User: The target is the RNA polymerase subunit H/Rpb5 C-terminal domain-containing protein from Candidatus Bathyarchaeota archaeon.

Target sequence: MSKEIKKKDVTFEHELMPKHSIIAKKDLEILLKKYHIQPYQLPSILVSDPAVEALEAKPGDVIKVIRKSSTAGEIFAYRYVVED

Starting minibinder: SLLSAIYDRFKSDVDAFYDKRVEQFKNDPSLDIDSVAKEFGQEAFKKMALYLAAAQKTPLSQYEKDDLATYVTSLIMERYDELEERLEEIKSQ

A model of the two together, with the target as the first chain:
């Protein structure tokens, strides 16, 4: 019989520490092809941004982030990493 | 609020693009669905670029500008997927 994890404590930590990840190259190609866009058409983020530095992302990478929106609740953010 | 007004106006623009593509396909269901959805995306992403550029000239906070960028991108992708589903439904009728 498994013990129930304290859901509140785990959920609280997840909500306070937003998940960031670099999109894998293949997944990025699928995304771009699906919407018929180039990477630079996504909103940009500077390579010097602390979130980018924490992931060790490089210019040309795309970061996917789960965001809380003032109007929509939780949504995915996409950011194209650019040089300063 | 200024942010809420920008959201409403952007959504209105995107919904107009969406409706235009649905009407186009209803008038000619032989059109390629991928090509019709591409036209929607071209209009929507172009409009997004204009809104994001204009937002740089507003008194919105950096947090609010970042939230706007996330919202507009997410809305376009959601409507793009919904458009493809809608056109497939029309095609199958």

Advisor: All structures and changes in binding here are predictions, not measurements.

User: What does Asp67→Val, in the binder's third helix, do in the first round?

Advisor: It is predicted to be advantageous and becomes the reference. Asp67 has no stable contact, whereas valine packs against target Phe12, whose ring plausibly prefers a nonpolar neighbor. The binder shifts, bringing its Leu3 onto Phe12 too, though two hydrogen bonds to target Arg79 are lost.

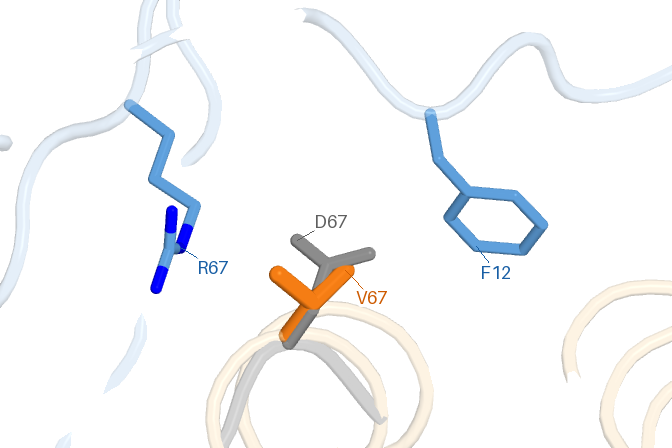
Asp67→Val near target Phe12 and Arg67, with the old binder overlaid on the new pose (old side chain gray, new orange, target residues blue). Throughout, dashed lines are the polar contacts of just the one model drawn; the text goes by what most predictions agree on, which may be fewer bonds.

User: And Arg86→Lys, further along that helix?

Advisor: It is predicted to be tolerated, with no gain, so the reference stays. Lysine keeps the charge but loses arginine's packing against target Lys3, apparently a minor contact.

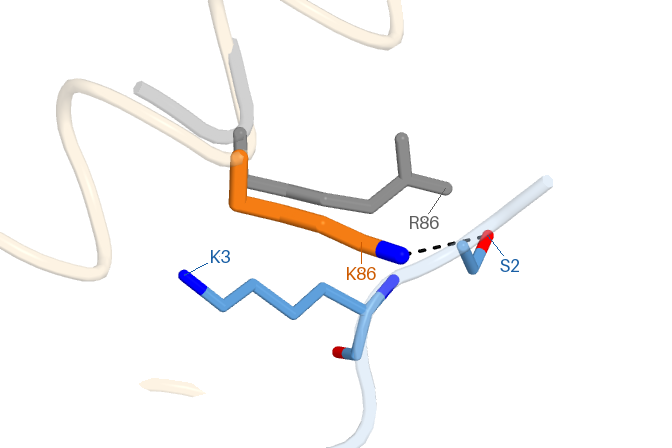
Arg86→Lys beside target Ser2 and Lys3.

User: What about Met48→Ile in the second helix?

Advisor: This is a poorer predicted binder, and it is dropped. Both side chains rest on target Pro43, so the contacts don't explain it. Isoleucine, branched near the backbone, may fit less comfortably than flexible methionine.

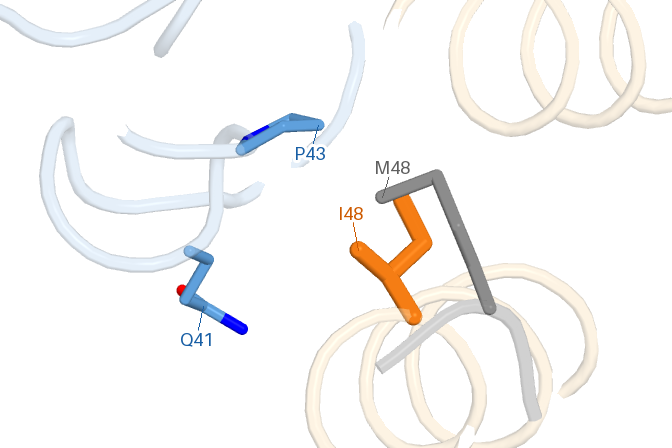
Met48→Ile beside target Gln41 and Pro43.

User: How does Tyr71→Phe in the third helix fare?

Advisor: Predicted binding is essentially unchanged, as is the reference. The ring stays on target Ile75 and trades target Phe12 for Arg67, suggesting that the hydroxyl adds little.

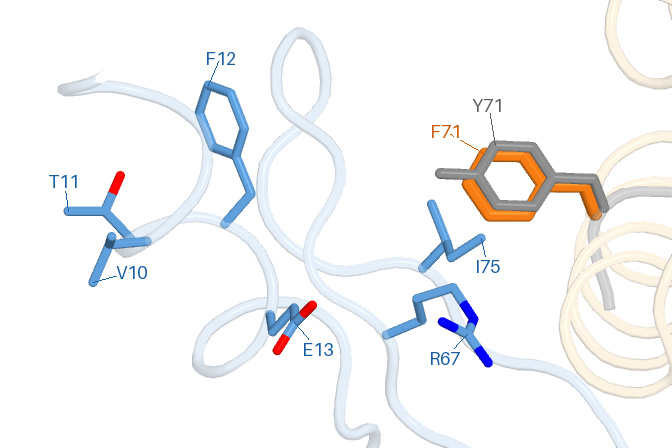
Tyr71→Phe among target Phe12, Arg67 and Ile75.

User: And Tyr71→Asn with Glu89→Asn, in the same helix?

Advisor: The pair is predicted to be tolerated but is not kept. Asn71 gives up the packing on target Phe12 and Ile75, binder Val67 also leaves Phe12, and neither residue at 89 has a lasting contact. A new salt bridge from binder Glu84 to target Lys34 may compensate.

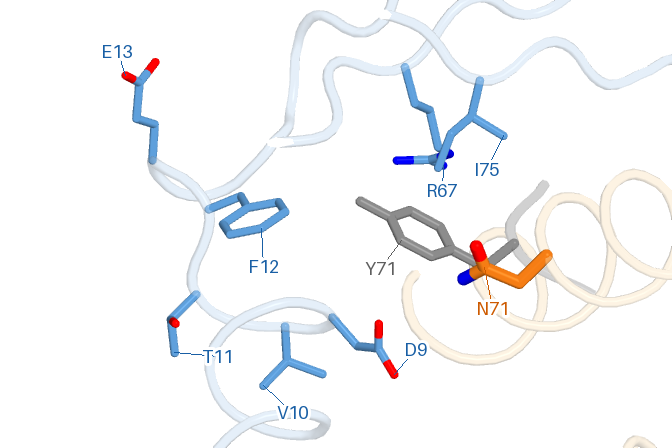
Tyr71→Asn near target Phe12, Arg67 and Ile75.

User: What happens with Val72→Ser and Thr73→Asn, mid-helix?

Advisor: The design is predicted to bind better and becomes the reference. Position 72 has no steady partner either way. Asn73 retains threonine's packing on target Pro43 and Ala77, and its amide adds a hydrogen bond to the backbone of target Tyr78. Binder Ser74 now bonds to the backbone of target Phe76. Satisfying this strand's polar groups may explain the gain, though neither mutation is tested alone.

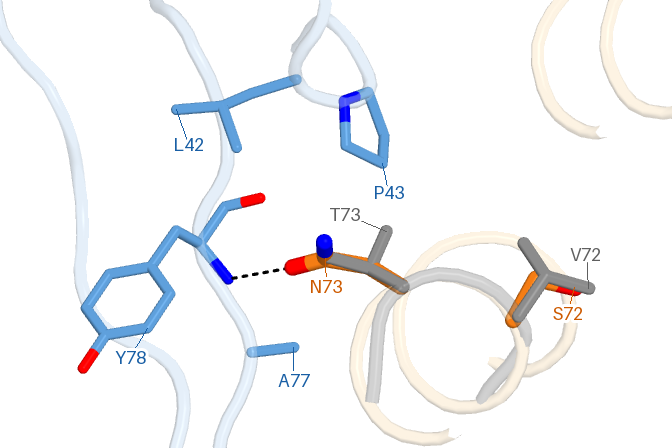
Thr73→Asn and Val72→Ser near target Pro43, Ala77 and Tyr78.

User: What about Tyr7→Phe in the first helix?

Advisor: It is predicted to be neutral, so the reference stands. Without its hydroxyl, the ring still meets target Phe12 but leaves target Val10, seemingly at little cost.

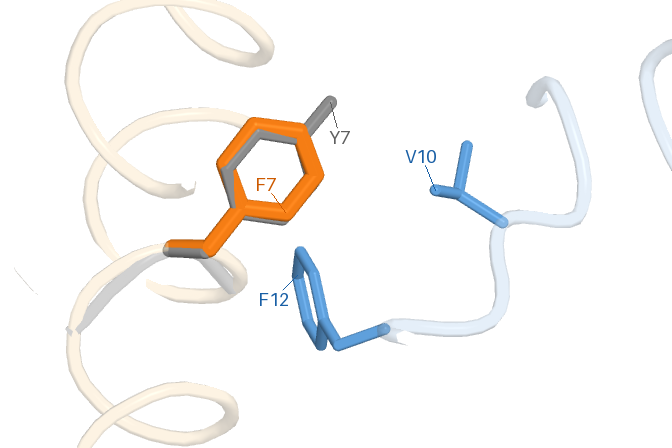
Tyr7→Phe beside target Val10 and Phe12.

User: And Tyr71→Leu with Asn73→Thr, in the third helix?

Advisor: They are predicted to be damaging and are discarded. Tyr71 now spans target Val10, Phe12, Arg67 and Ile75, whereas leucine only grazes Val10. Thr73 keeps target Pro43 but loses Ala77 and the Tyr78 backbone bond. The binder shifts, taking its Leu3 and Val67 off Phe12. Either mutation could be responsible.

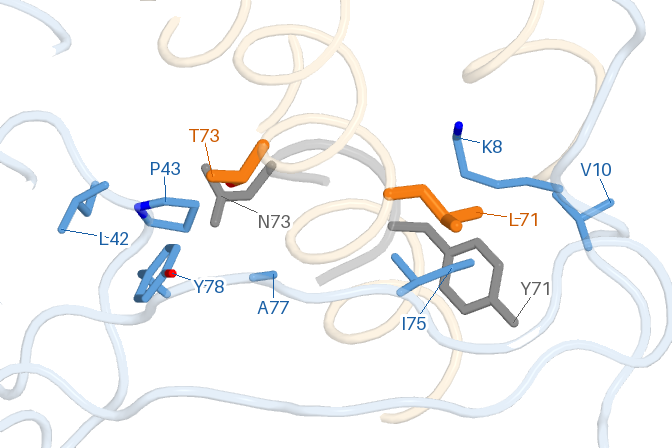
Tyr71→Leu and Asn73→Thr near target Val10, Pro43, Ile75 and Tyr78.

User: How do Tyr7→Trp and Asn73→Tyr, in the first and third helices, fare?

Advisor: This design is predicted to bind far worse and is dropped. Trp7 keeps target Val10 and Phe12. Tyr73 adds packing on target Leu42 and Phe76, but the bonds from binder positions 73 and 74 to the target backbone vanish. Bulk may be disrupting a close polar fit, although Trp7 could contribute.

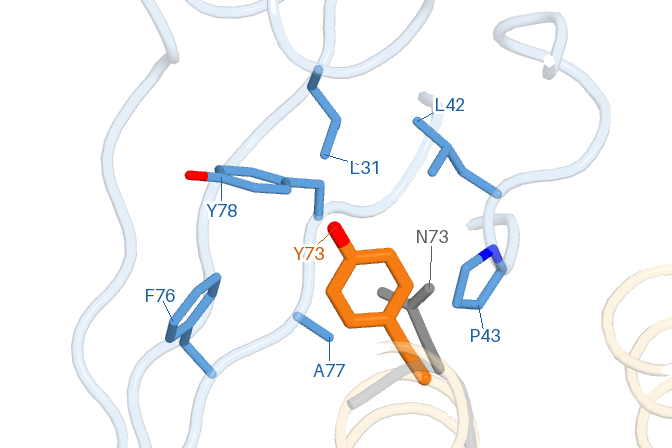
Asn73→Tyr among target Leu42, Pro43, Phe76, Ala77 and Tyr78.

User: What about Ser4→Arg in the first helix with Lys38→Glu in the second?

Advisor: Predicted binding holds level, and the reference stays. Ser4 only brushes target Phe12, while the longer arginine packs against it and hydrogen-bonds to the backbone of target Val10. Position 38 rests on target His36 with either charge. The added contacts bring no net gain.

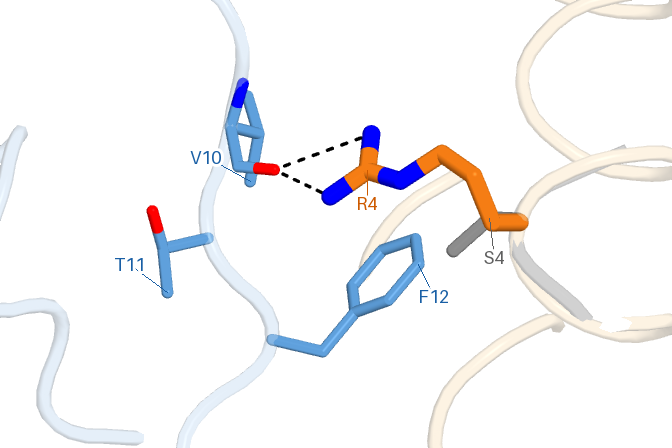
Ser4→Arg beside target Val10, Thr11 and Phe12.

User: And Phe45→Tyr with Met48→Arg, both in the second helix?

Advisor: The result is a much poorer predicted binder and is set aside. Tyr45 stays on target Ile37, but Arg48 leaves target Pro43 to bond with the backbone of Gln41. The binder moves, and its Leu52 loses Pro43, Leu3 loses target Phe12, and Asp34 loses target His36. Lost nonpolar packing is a plausible cause, though the mutations' effects cannot be separated.

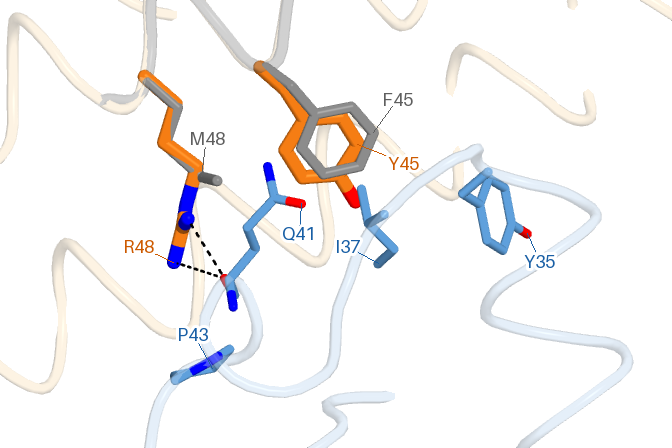
Phe45→Tyr and Met48→Arg near target Ile37, Gln41 and Pro43, with the old binder overlaid on the new pose.

User: What do Tyr63→Arg and Ala69→Pro do in the third helix?

Advisor: They are predicted to be damaging and are not kept. Arg63 rests on target His14 in place of tyrosine's hydrogen bonds to the backbone of target Glu13 and Glu15. Pro69 keeps target Pro43 and adds Arg79, but proline lacks a backbone NH and may distort the helix. Binder Asp66 loses its salt bridge to target Arg79, and binder Leu52 leaves Pro43.

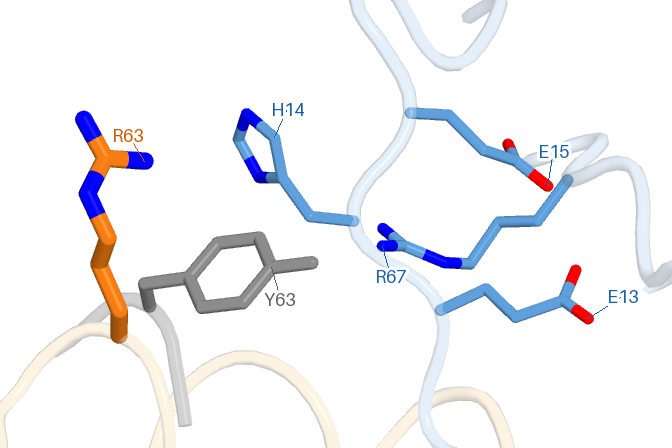
Tyr63→Arg near target Glu13, His14 and Glu15.

User: And Leu3→Met with Asp15→Asn, in the first helix?

Advisor: These are predicted to be tolerated, leaving the reference in place. Position 3 loses target Phe12 and position 15 loses target Lys7, so both contacts look dispensable.

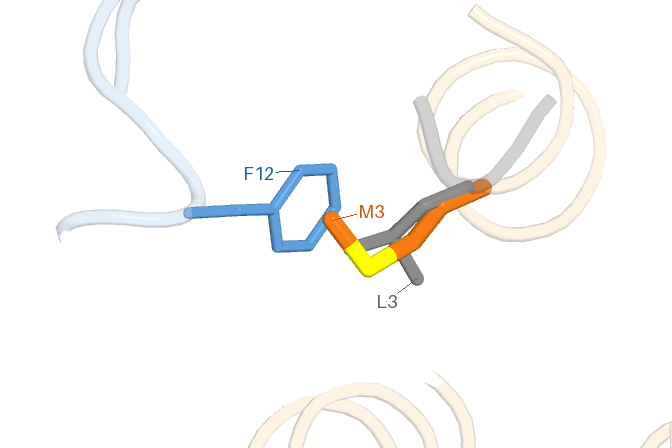
Leu3→Met near target Phe12.

User: What about Met48→Glu in the second helix with Arg79→Glu in the third?

Advisor: The design is predicted to bind about as well, so the reference stays. Glu48, unbranched near the backbone like methionine, still packs on target Pro43, suggesting that shape matters more here than strict hydrophobicity. Binder position 79 loses target Ile5, while binder Glu84 gains a salt bridge to target Lys34.

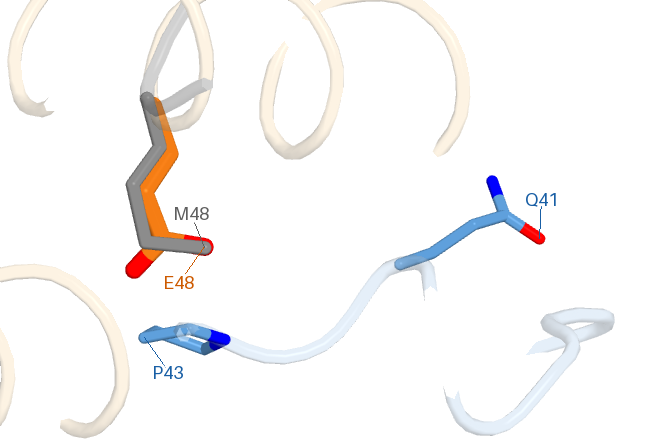
Met48→Glu beside target Gln41 and Pro43.

User: And Lys11→Asp in the first helix with Asp34→His in the second?

Advisor: The pair is predicted to be neutral and is not adopted. Position 11 loses only glancing contact with target Lys7 and Lys8. His34 forfeits the hydrogen bond to target His36, perhaps offset by a new one from binder Tyr80 to the backbone of target Lys34.

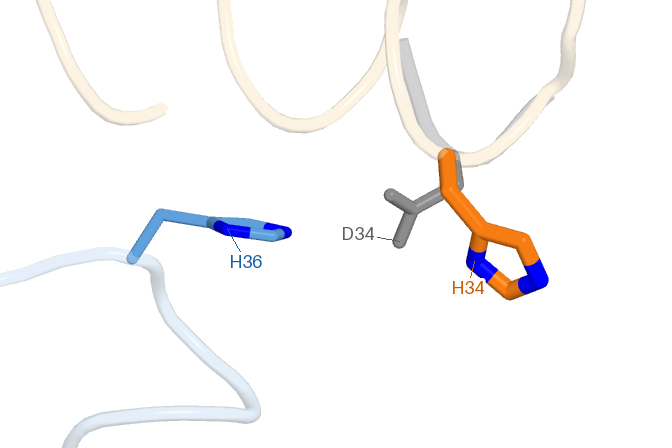
Asp34→His near target His36.

User: How does Glu82→Pro in the third helix fare?

Advisor: It is predicted to bind worse and is dropped. Glu82 only skims target Ile5, and proline has no steady contact, so helix distortion seems the likelier cause. Consistent with that, binder Asp81 loses its hydrogen bond to target Tyr35, and binder Tyr63 its bond to target Glu15.

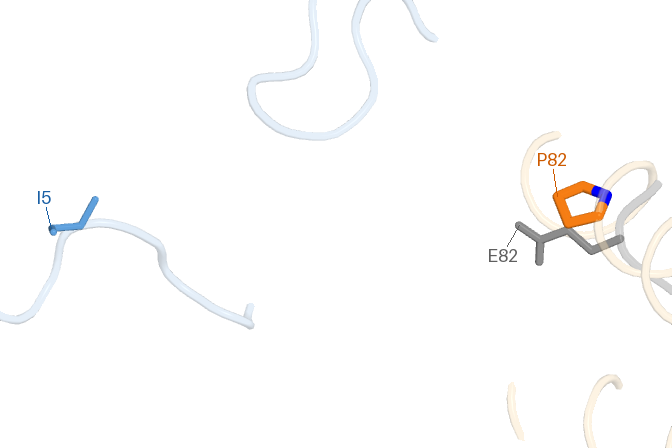
Glu82→Pro near target Ile5.

User: What about Ser4→Ala in the first helix with Asp81→Asn in the third?

Advisor: They are predicted to be tolerated, and the reference holds. Ala4 brushes target Phe12 as serine does. Asn81 keeps the hydrogen bond to target Tyr35 and replaces the salt bridge to target Lys34 with a hydrogen bond. Binder Glu84 picks up that bridge, which may make the charge at 81 unnecessary.

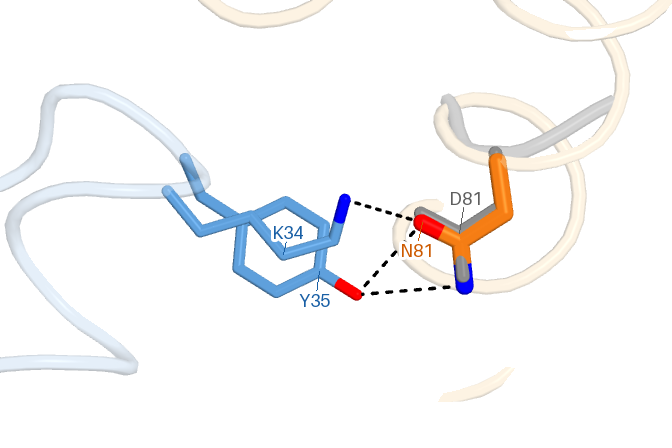
Asp81→Asn beside target Lys34 and Tyr35.

User: And Tyr80→Leu with Arg86→Leu, in the third helix?

Advisor: They are predicted to be severely damaging and are discarded. Leu80 still meets target Tyr35, though without an aromatic ring. Leu86 cannot make the hydrogen bonds that arginine forms in this reference, to target Ser2 and the Lys3 backbone. Binder Met77 also loses target Leu31, and binder Asp34 loses target His36. Neither mutation can be blamed alone.

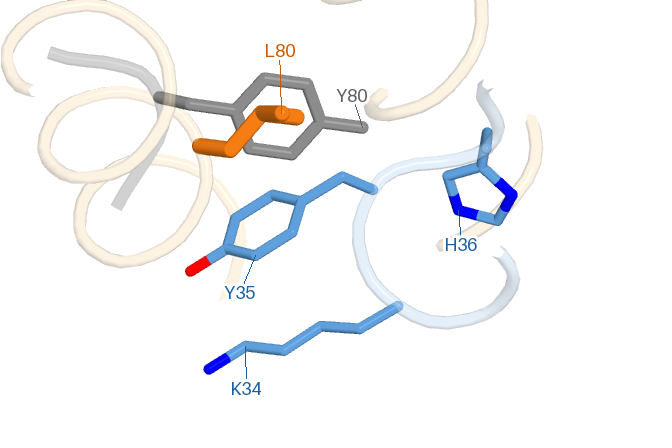
Tyr80→Leu near target Lys34, Tyr35 and His36.

User: Which design is best overall?

Advisor: The one carrying Asp67→Val, Val72→Ser and Thr73→Asn. It is a better predicted binder than the start, with a confidently modelled interface.

Final sequence: SLLSAIYDRFKSDVDAFYDKRVEQFKNDPSLDIDSVAKEFGQEAFKKMALYLAAAQKTPLSQYEKDVLATYSNSLIMERYDELEERLEEIKSQ

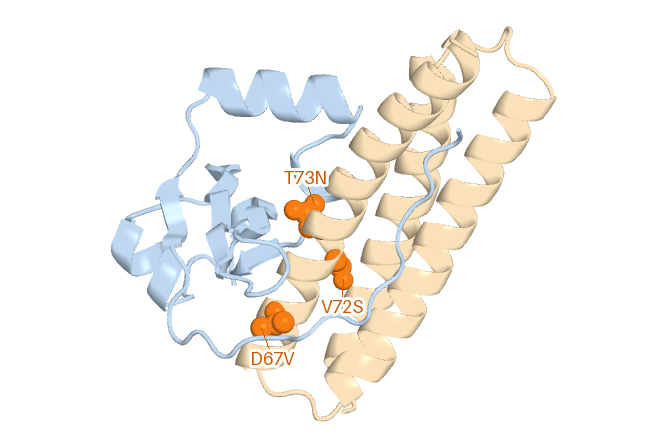
The final complex, with the target pale blue, the binder pale orange and the side chains changed from the start as orange spheres.

User: What does this target want from a binder?

Advisor: The predictions favor a third helix that combines nonpolar packing with hydrogen bonds to the target's backbone. That means a small nonpolar residue at binder position 67 against target Phe12, and compact polar residues, Asn73 and Ser74, along the target strand from Phe76 to Tyr78. Binder Tyr63 bonds to the loop at target Glu13 and Glu15, while Met77, Tyr80 and a hydrogen-bonding residue at 81 engage target Tyr35. On the second helix, the predictions favor keeping positions 48 and 52 packed on target Pro43.

They disfavor isoleucine at 48 and proline at 82. Tyrosine at 73, arginine at 48, proline at 69 and leucine at 71, 80 or 86 also look risky, though each appears only alongside another mutation. Binder positions 3, 4, 11, 15, 34 and 38 seem more forgiving, and extra contacts alone do not guarantee better predicted binding.